Residue Replacements in a Minibinder Against RsfS

The surface that this binder covered on the ribosomal silencing factor RsfS, from Actinomycetota, consisted of strands bearing hydrophobic and charged side chains, flanked by a loop and a short helical stretch. The binder was a 78-residue protein of three helices, the first two of which faced the target. All structures and binding effects described here were computed rather than measured.

Target sequence: MTETPMSEPESPKGGTGDPNTDLEASMAAAASAAAESKGALEIVVLDVSTTLGICDYFVIATATNMPMAKAITDEVERVLTENFERKPRSVEGATERRWTLMDYGDIVVHVFMSEDRDYYRIERLFADAPTLDWRSLVPTSD

Starting binder: SAREERIRGFAERQIGPLRAQLIAPNPVLGRWLARRVEEKLERIERENAGDQAMLDRLAGDMAETRRLIRRVKAVAAQ

Modelled complex:
Amino acid sequence: MTETPMSEPESPKGGTGDPNTDLEASMAAAASAAAESKGALEIVVLDVSTTLGICDYFVIATATNMPMAKAITDEVERVLTENFERKPRSVEGATERRWTLMDYGDIVVHVFMSEDRDYYRIERLFADAPTLDWRSLVPTSD
Amino acid sequence: SAREERIRGFAERQIGPLRAQLIAPNPVLGRWLARRVEEKLERIERENAGDQAMLDRLAGDMAETRRLIRRVKAVAAQ
């Protein structure tokens, strides 16, 4: 299909107007690395940009207990605030932390407790979405 | 309700009817999708409520459509 079209004149801003840099992929990778640094498991980044059309990436991570889920979400917020100056547009599930959804607009971060990850298996709703190799986008500064 | 049907219809256009039907009953994704669709609908309605400014918005939409058509024609010619 048409690819274009970076020269396409849609309000070229961060995200779609960047010169060959995908800001949203960098944010998704940074969120993934933040989650991993706090012990998150089964981290997957799905490119849902053609599947959903309302956001570009889902970052999905698993926590094995509630303190870990809190640490993961806190670190994701810290990293995205400090490195990308972004805060979530909304956060759901933060009270019980069985499934926390952090909506940043073009990316959405999901932090599941293990049982809830297995029960919902939201990846199956997006089986046609490619995965992003997020590790390849993380600077090797650790 | 009529509002819920409007949100559902727009979501089905945005992400496809099958995926919308699988997501809507999900207690987290369903609420998230409904909120994002409602926000988009409200923005569109607000933009259309402008009286004289509507012409400027339509001109912008037509310019975007012309750009998309040029891209489609370029692909089809190759």

Each design was compared with its parent sequence, the best binder found up to that point.

The first design carried R35L/R36E/R67V. In helix 2, R35 contacted target S90 and E92, while R36 formed a salt bridge with target D103 and hydrogen bonds to the I54 and G105 backbone. Binder R67 had no regular partner. Binding-wise, the variant was predicted to be severely impaired, and it was discarded. No reliable complex emerged. A glutamate beside target D103 may have been repelled, although the replacements were not tested separately.

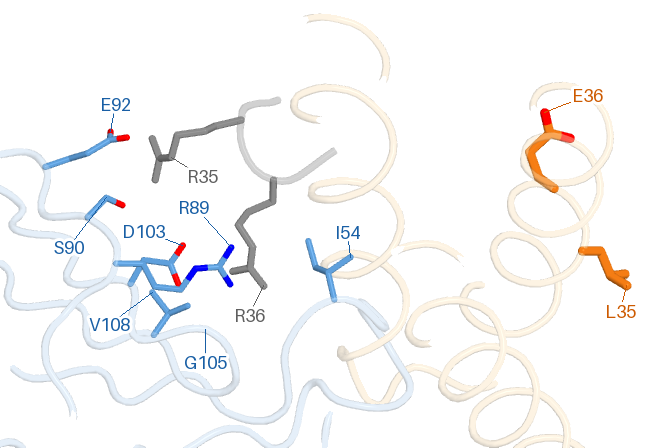
R36E and R35L, laid onto the parent's pose near target R89, E92 and D103, with old side chains gray, new ones orange and target residues blue. These views use one predicted model apiece and draw its polar contacts as dashes; the text follows the consensus of the predictions, so the two can differ.

P17Y replaced a helix 1 proline that made no lasting contact. For this variant, predicted binding improved greatly, and it became the parent sequence. The tyrosine lay against target L52 and F126 and hydrogen-bonded to the T51 backbone. The binder also shifted: its F10 reached target I54 and its Q14 bonded to the target L52 backbone, while its I15 lost contact with L52. The gain probably came from covering hydrophobic surface, perhaps helped by removing a proline from a helix.

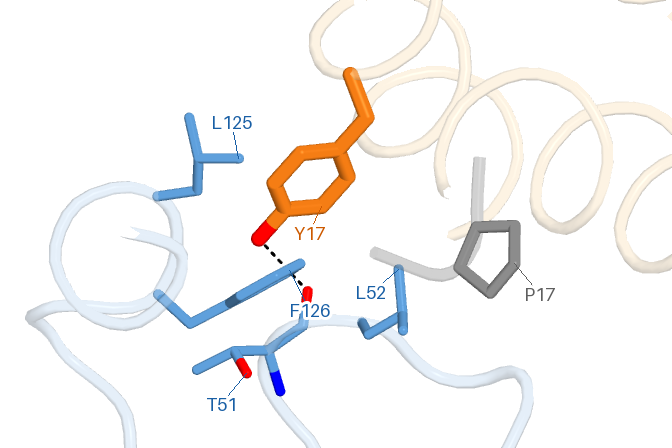
P17Y near target T51, L52, L125 and F126, with the old binder laid onto the new pose.

R6A shortened a helix 1 arginine with no consistent target partner. Applied to this binder, it yielded predicted binding equivalent to that of the parent sequence and was not kept. The alanine likewise made no contact.

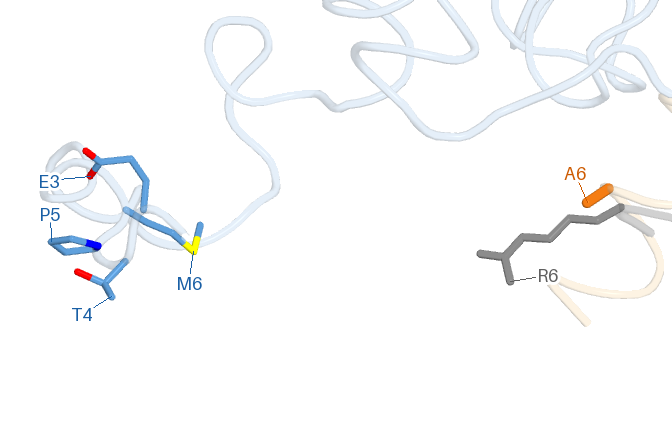
R6A with target E3, T4, P5 and M6.

F10M/Q14L changed a ring resting on target G53 and I54 and a glutamine bonded to the target L52 backbone. Binding-wise, the variant was essentially unchanged in the prediction, so the parent sequence stood. The methionine lost the ring's contacts, but the leucine met target L52 and I54, possibly in compensation. Backbone hydrogen bonds from binder Y17 to target T51 and from binder K40 to target G53 also disappeared.

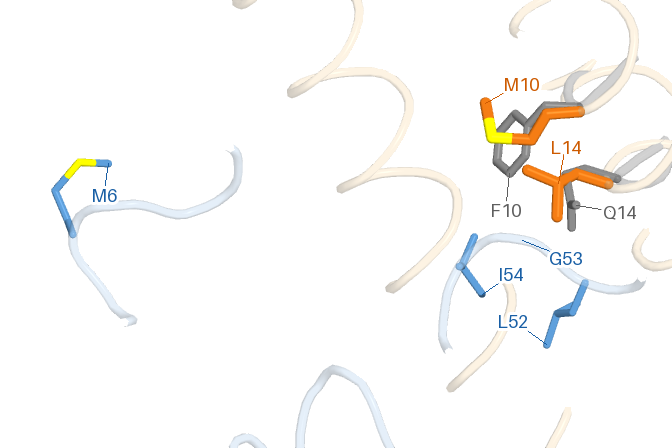
F10M and Q14L beside target L52, G53 and I54.

A11L/A24G altered alanines in helix 1 and the following loop, neither in steady contact with RsfS. For this variant, binding was expected to persist unchanged, and neither replacement was retained. The new residues did not engage the target either.

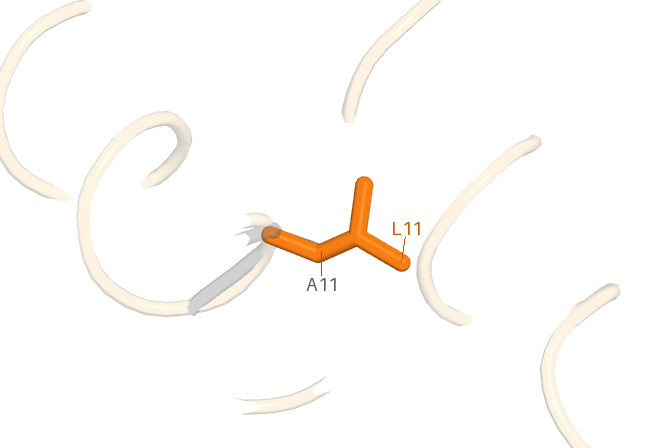
A11L, with no target residue close enough to be drawn.

R36H replaced the arginine that paired with target D103, lay against R89 and bonded to the I54 and G105 backbone. This replacement yielded a far looser predicted binder and was rejected. Histidine still touched target I54 and hydrogen-bonded to D103, but the salt bridge and backbone bonds were gone. The site apparently needed the reach and charge of arginine, whose guanidinium group can serve several acceptors at once.

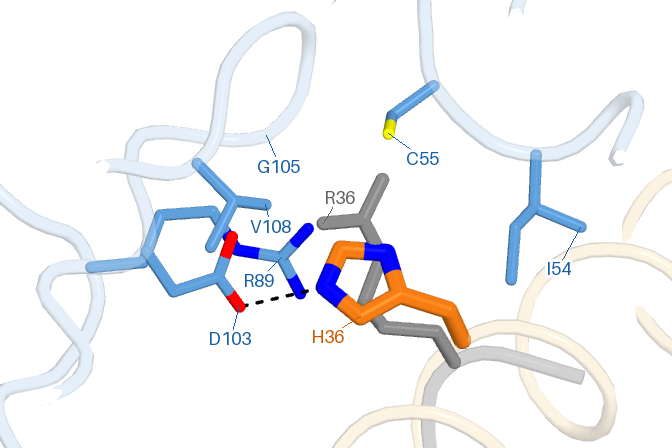
R36H among target I54, R89, D103 and G105.

F10Y/Q14D/Y17F changed three helix 1 residues lining the target loop from T51 to I54, with binder Y17 also touching target F126. Binding-wise, the design was computed to be much weaker, and it was dropped. Binder Y10 retained only target G53, binder D14 lost the backbone bond, and binder F17 kept its packing but not its hydrogen bond. Aspartate, unable to donate to a backbone carbonyl, may have left an unpaired charge beside hydrophobic residues, but its effect was not isolated.

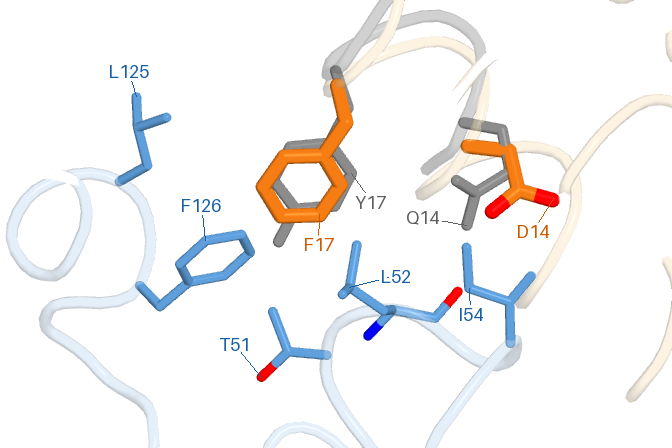
Y17F and Q14D near target T51, L52, I54 and F126.

Y17K/L33N replaced the tyrosine lying on target L52 and F126, along with a helix 2 leucine that grazed target L52 and I54. For this variant, modelled binding deteriorated sharply, and the parent sequence remained. The lysine only brushed target T51 and L125, and the asparagine scarcely reached I54. Polar side chains were probably poor cover for this hydrophobic patch.

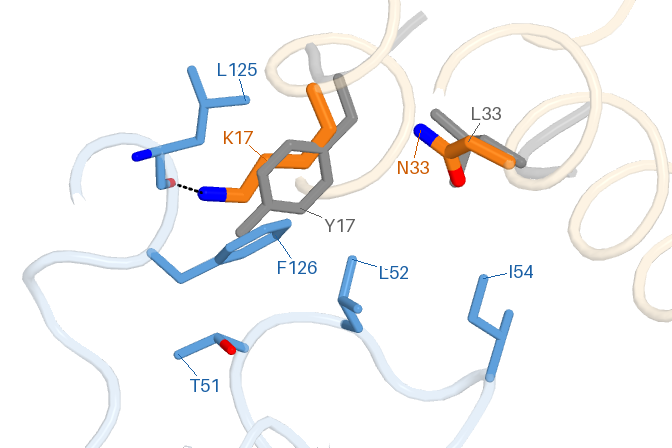
Y17K and L33N with target T51, L52, I54, L125 and F126.

R6E/I7M changed two early helix 1 residues that had no stable hold on the target. The pair yielded a binder predicted to match the parent sequence and was not carried forward. Neither new side chain found a partner, which may explain why even a charge reversal was tolerated.

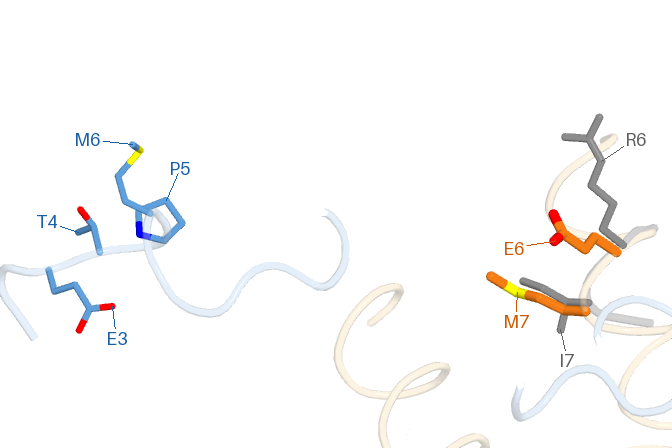
R6E and I7M with target E3, T4, P5 and M6.

A53E/D61K altered charges on helix 3, at positions outside the interface. Binding-wise, the prediction was about the same, and the parent sequence was retained. Both new residues remained free of the target.

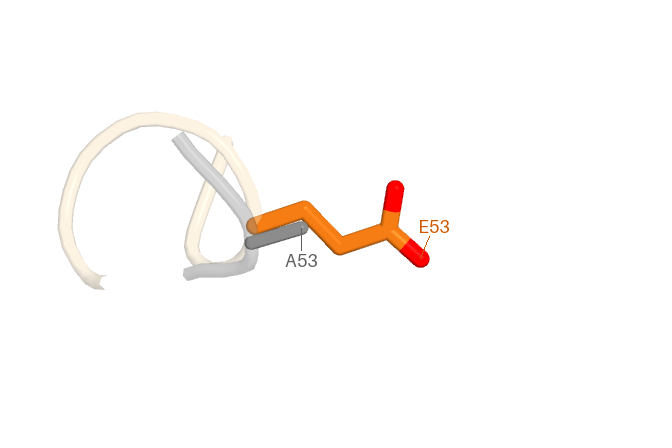
A53E, with no target residue near enough to be shown.

I7V/F10Y/R36W replaced a noncontacting isoleucine, the ring on target G53 and I54, and the arginine paired with target D103. For this variant, predicted binding deteriorated greatly, and it was set aside. The binder could not be placed with confidence. Given the R36H result, losing the arginine was a likely cause, since a bulky, neutral indole cannot form its salt bridge.

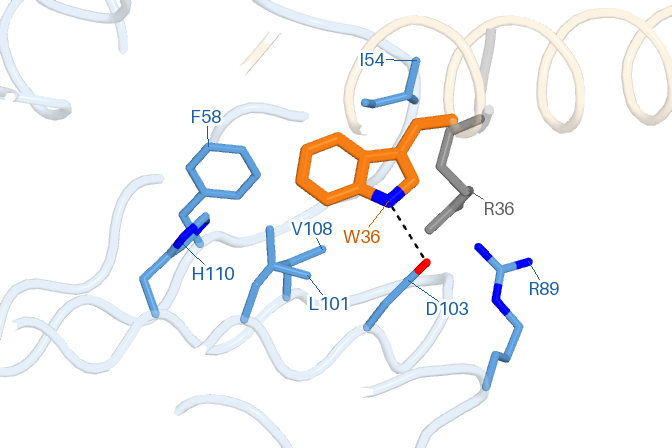
R36W among target I54, F58, R89, D103 and V108.

A24Q/L29F replaced a loop alanine without contacts and a helix 2 leucine that touched target W99. Together they yielded a tighter predicted binder, which became the parent sequence. The glutamine lay against target Y119 and Y120 and bonded to the Y119 backbone. The phenylalanine reached target F58, H110 and F126 as well as W99, apparently filling an aromatic pocket more completely. Either replacement, or both, could have supplied the gain.

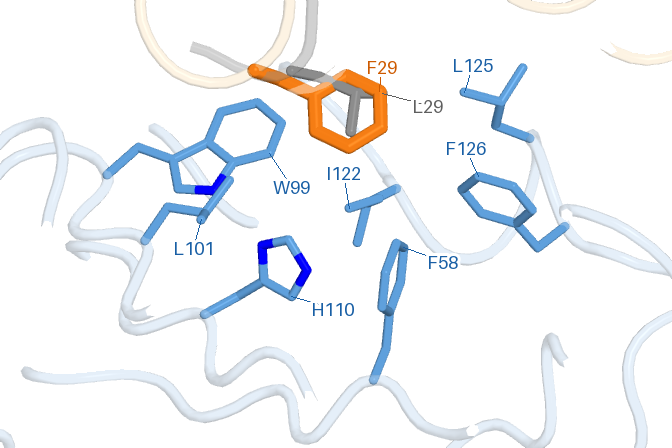
L29F among target F58, W99, H110 and F126.

F10T/W32L/R36E changed the ring on target G53 and I54, the arginine at target D103, and a helix 2 tryptophan. That tryptophan contacted target L52, I54, F58, L101 and V108 and hydrogen-bonded to D103. Binding-wise, the variant was predicted to be badly impaired, and it was discarded. No dependable arrangement was found, but smaller side chains and an acid facing target D103 plausibly undermined both packing and charge pairing.

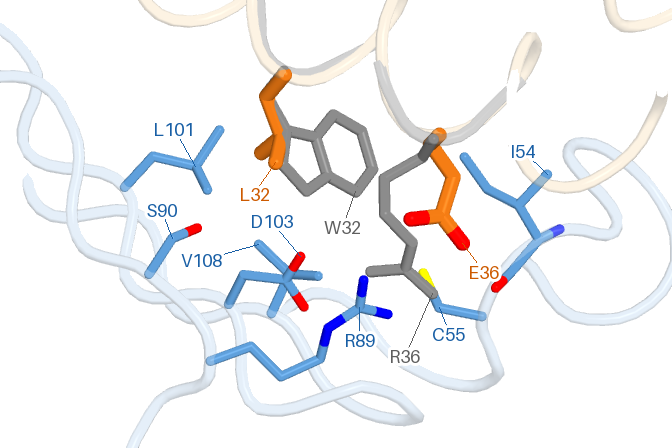
W32L and R36E, laid onto the parent's pose near target I54, R89, L101 and D103.

F10W/Q14N/A20F altered helix 1, where F10 rested on target G53 and I54, Q14 bonded to the target L52 backbone, and A20 just reached target L125. For this variant, computed binding improved, and it became the parent sequence. The tryptophan kept the earlier packing and added a hydrogen bond to the target L52 backbone, the asparagine preserved the glutamine's bond, and the phenylalanine settled against target L125. Binder Y17 lost its bond to target T51. Broader coverage by the larger rings may have helped, although no single replacement could be credited.

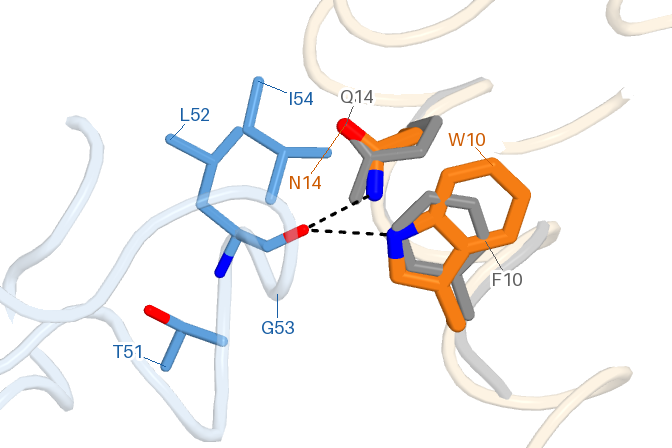
F10W and Q14N beside target T51, L52, G53 and I54, with the old binder laid onto the new pose.

N26D/R31E replaced a loop asparagine touching target W99 and Y120 and a helix 2 arginine paired with target E92. Applied to this binder, the pair yielded looser predicted binding and was rejected. The aspartate kept the asparagine's contacts, including its hydrogen bond to target Y120, whereas the glutamate had no partner. The lost salt bridge and added negative charge near target E92 were the likely reasons.

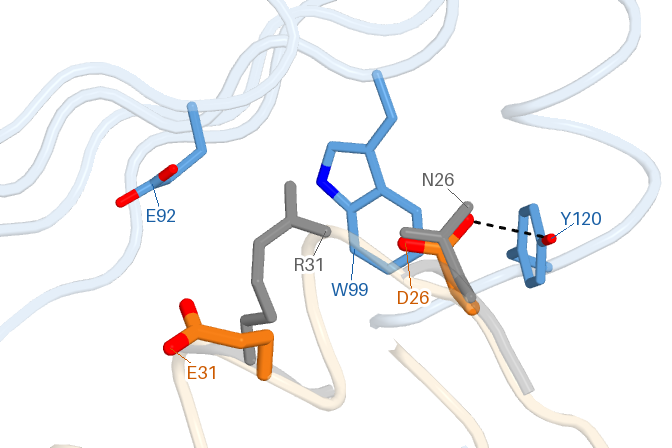
N26D and R31E near target E92, W99 and Y120.

W32I replaced only the tryptophan that spanned the target's loop and strands and bonded to D103. Binding-wise, the variant was severely impaired in the prediction and was not kept. Its position on the target was too uncertain to assign contacts. Hydrophobicity alone seemed insufficient here, as isoleucine offers neither the breadth of an indole nor its hydrogen bond donor.

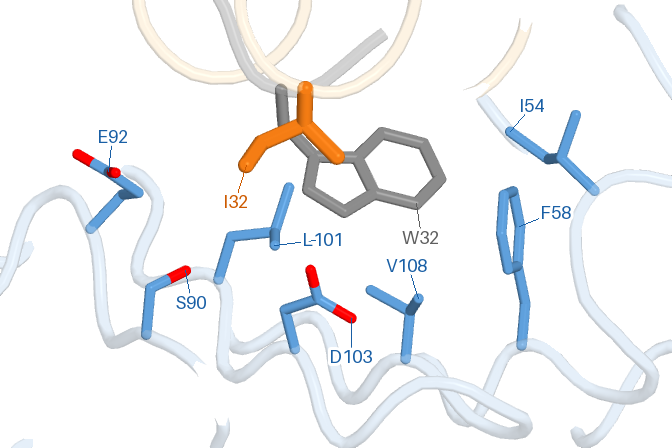
W32I among target I54, F58, L101, D103 and V108.

W10F/F29A reduced the tryptophan bonded to the target L52 backbone and the phenylalanine enclosed by target F58, W99, H110, I122 and F126. For this variant, binding was expected to deteriorate greatly, and the parent sequence stood. Binder F10 kept its packing but lacked the hydrogen bond, and binder A29 touched only target W99. Because earlier parent sequences had carried F10, the emptied pocket was the more probable cause.

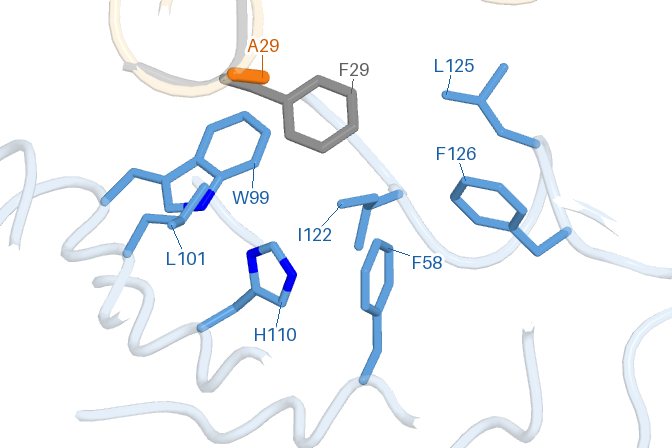
F29A among target F58, W99, H110, I122 and F126.

Y17I/V28R/R31N replaced the tyrosine on target T51, L52, L125 and F126, a valine on target E92, W99 and L101, and the arginine paired with E92. The combination yielded a far looser predicted binder and was dropped. The isoleucine only skimmed its patch, the asparagine found no partner, and binder Q24 came away from target Y119 and Y120. Binder R28 kept the valine's contacts and added a salt bridge to target E96 and a bond to the W99 backbone, apparently too little to offset those losses.

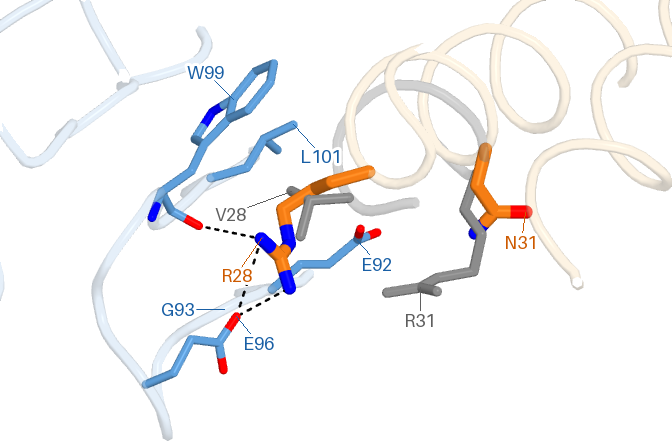
V28R and R31N near target E92, E96, W99 and L101.

The best design overall combined P17Y, A24Q/L29F and F10W/Q14N/A20F. It was predicted to bind far better than the starting binder, with a confidently modelled interface.

Final binder: SAREERIRGWAERNIGYLRFQLIQPNPVFGRWLARRVEEKLERIERENAGDQAMLDRLAGDMAETRRLIRRVKAVAAQ

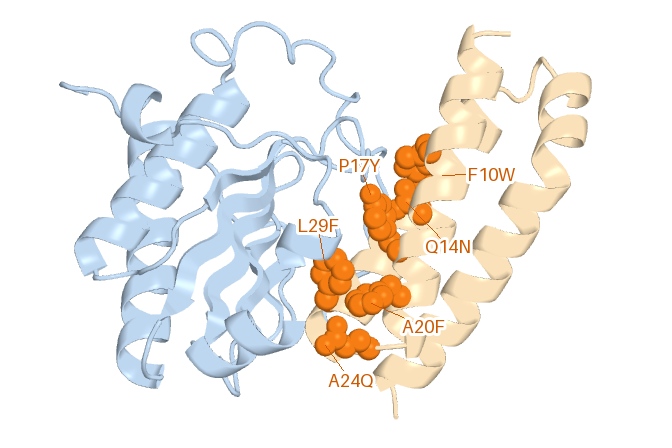
The whole final complex, with the target pale blue, the binder pale orange and side chains that differ from the start as orange spheres.

The predictions favored a binder anchored on helix 2 by W32, a broad ring covering the target's hydrophobic strand surface, and R36, a long cation reaching the target backbone, with both bonded to target D103. On helix 1 they favored Y17 against target L52 and F126, where packing seemed to matter more than the hydrogen bond. Single replacements supported each of these three positions.

Evidence from combined replacements also favored binder F29 in the aromatic pocket, large rings at binder positions 10 and 20, amides at 14 and 24 to meet the target backbone, and a positive charge at 31 opposite target E92. The changes to avoid, by these predictions, were smaller side chains at binder positions 29 and 32, loss of the tyrosine at 17 or the arginine at 36, and probably acids at 14 and 31. The replacements tried at noncontacting binder positions 6, 11, 53 and 61 made little predicted difference.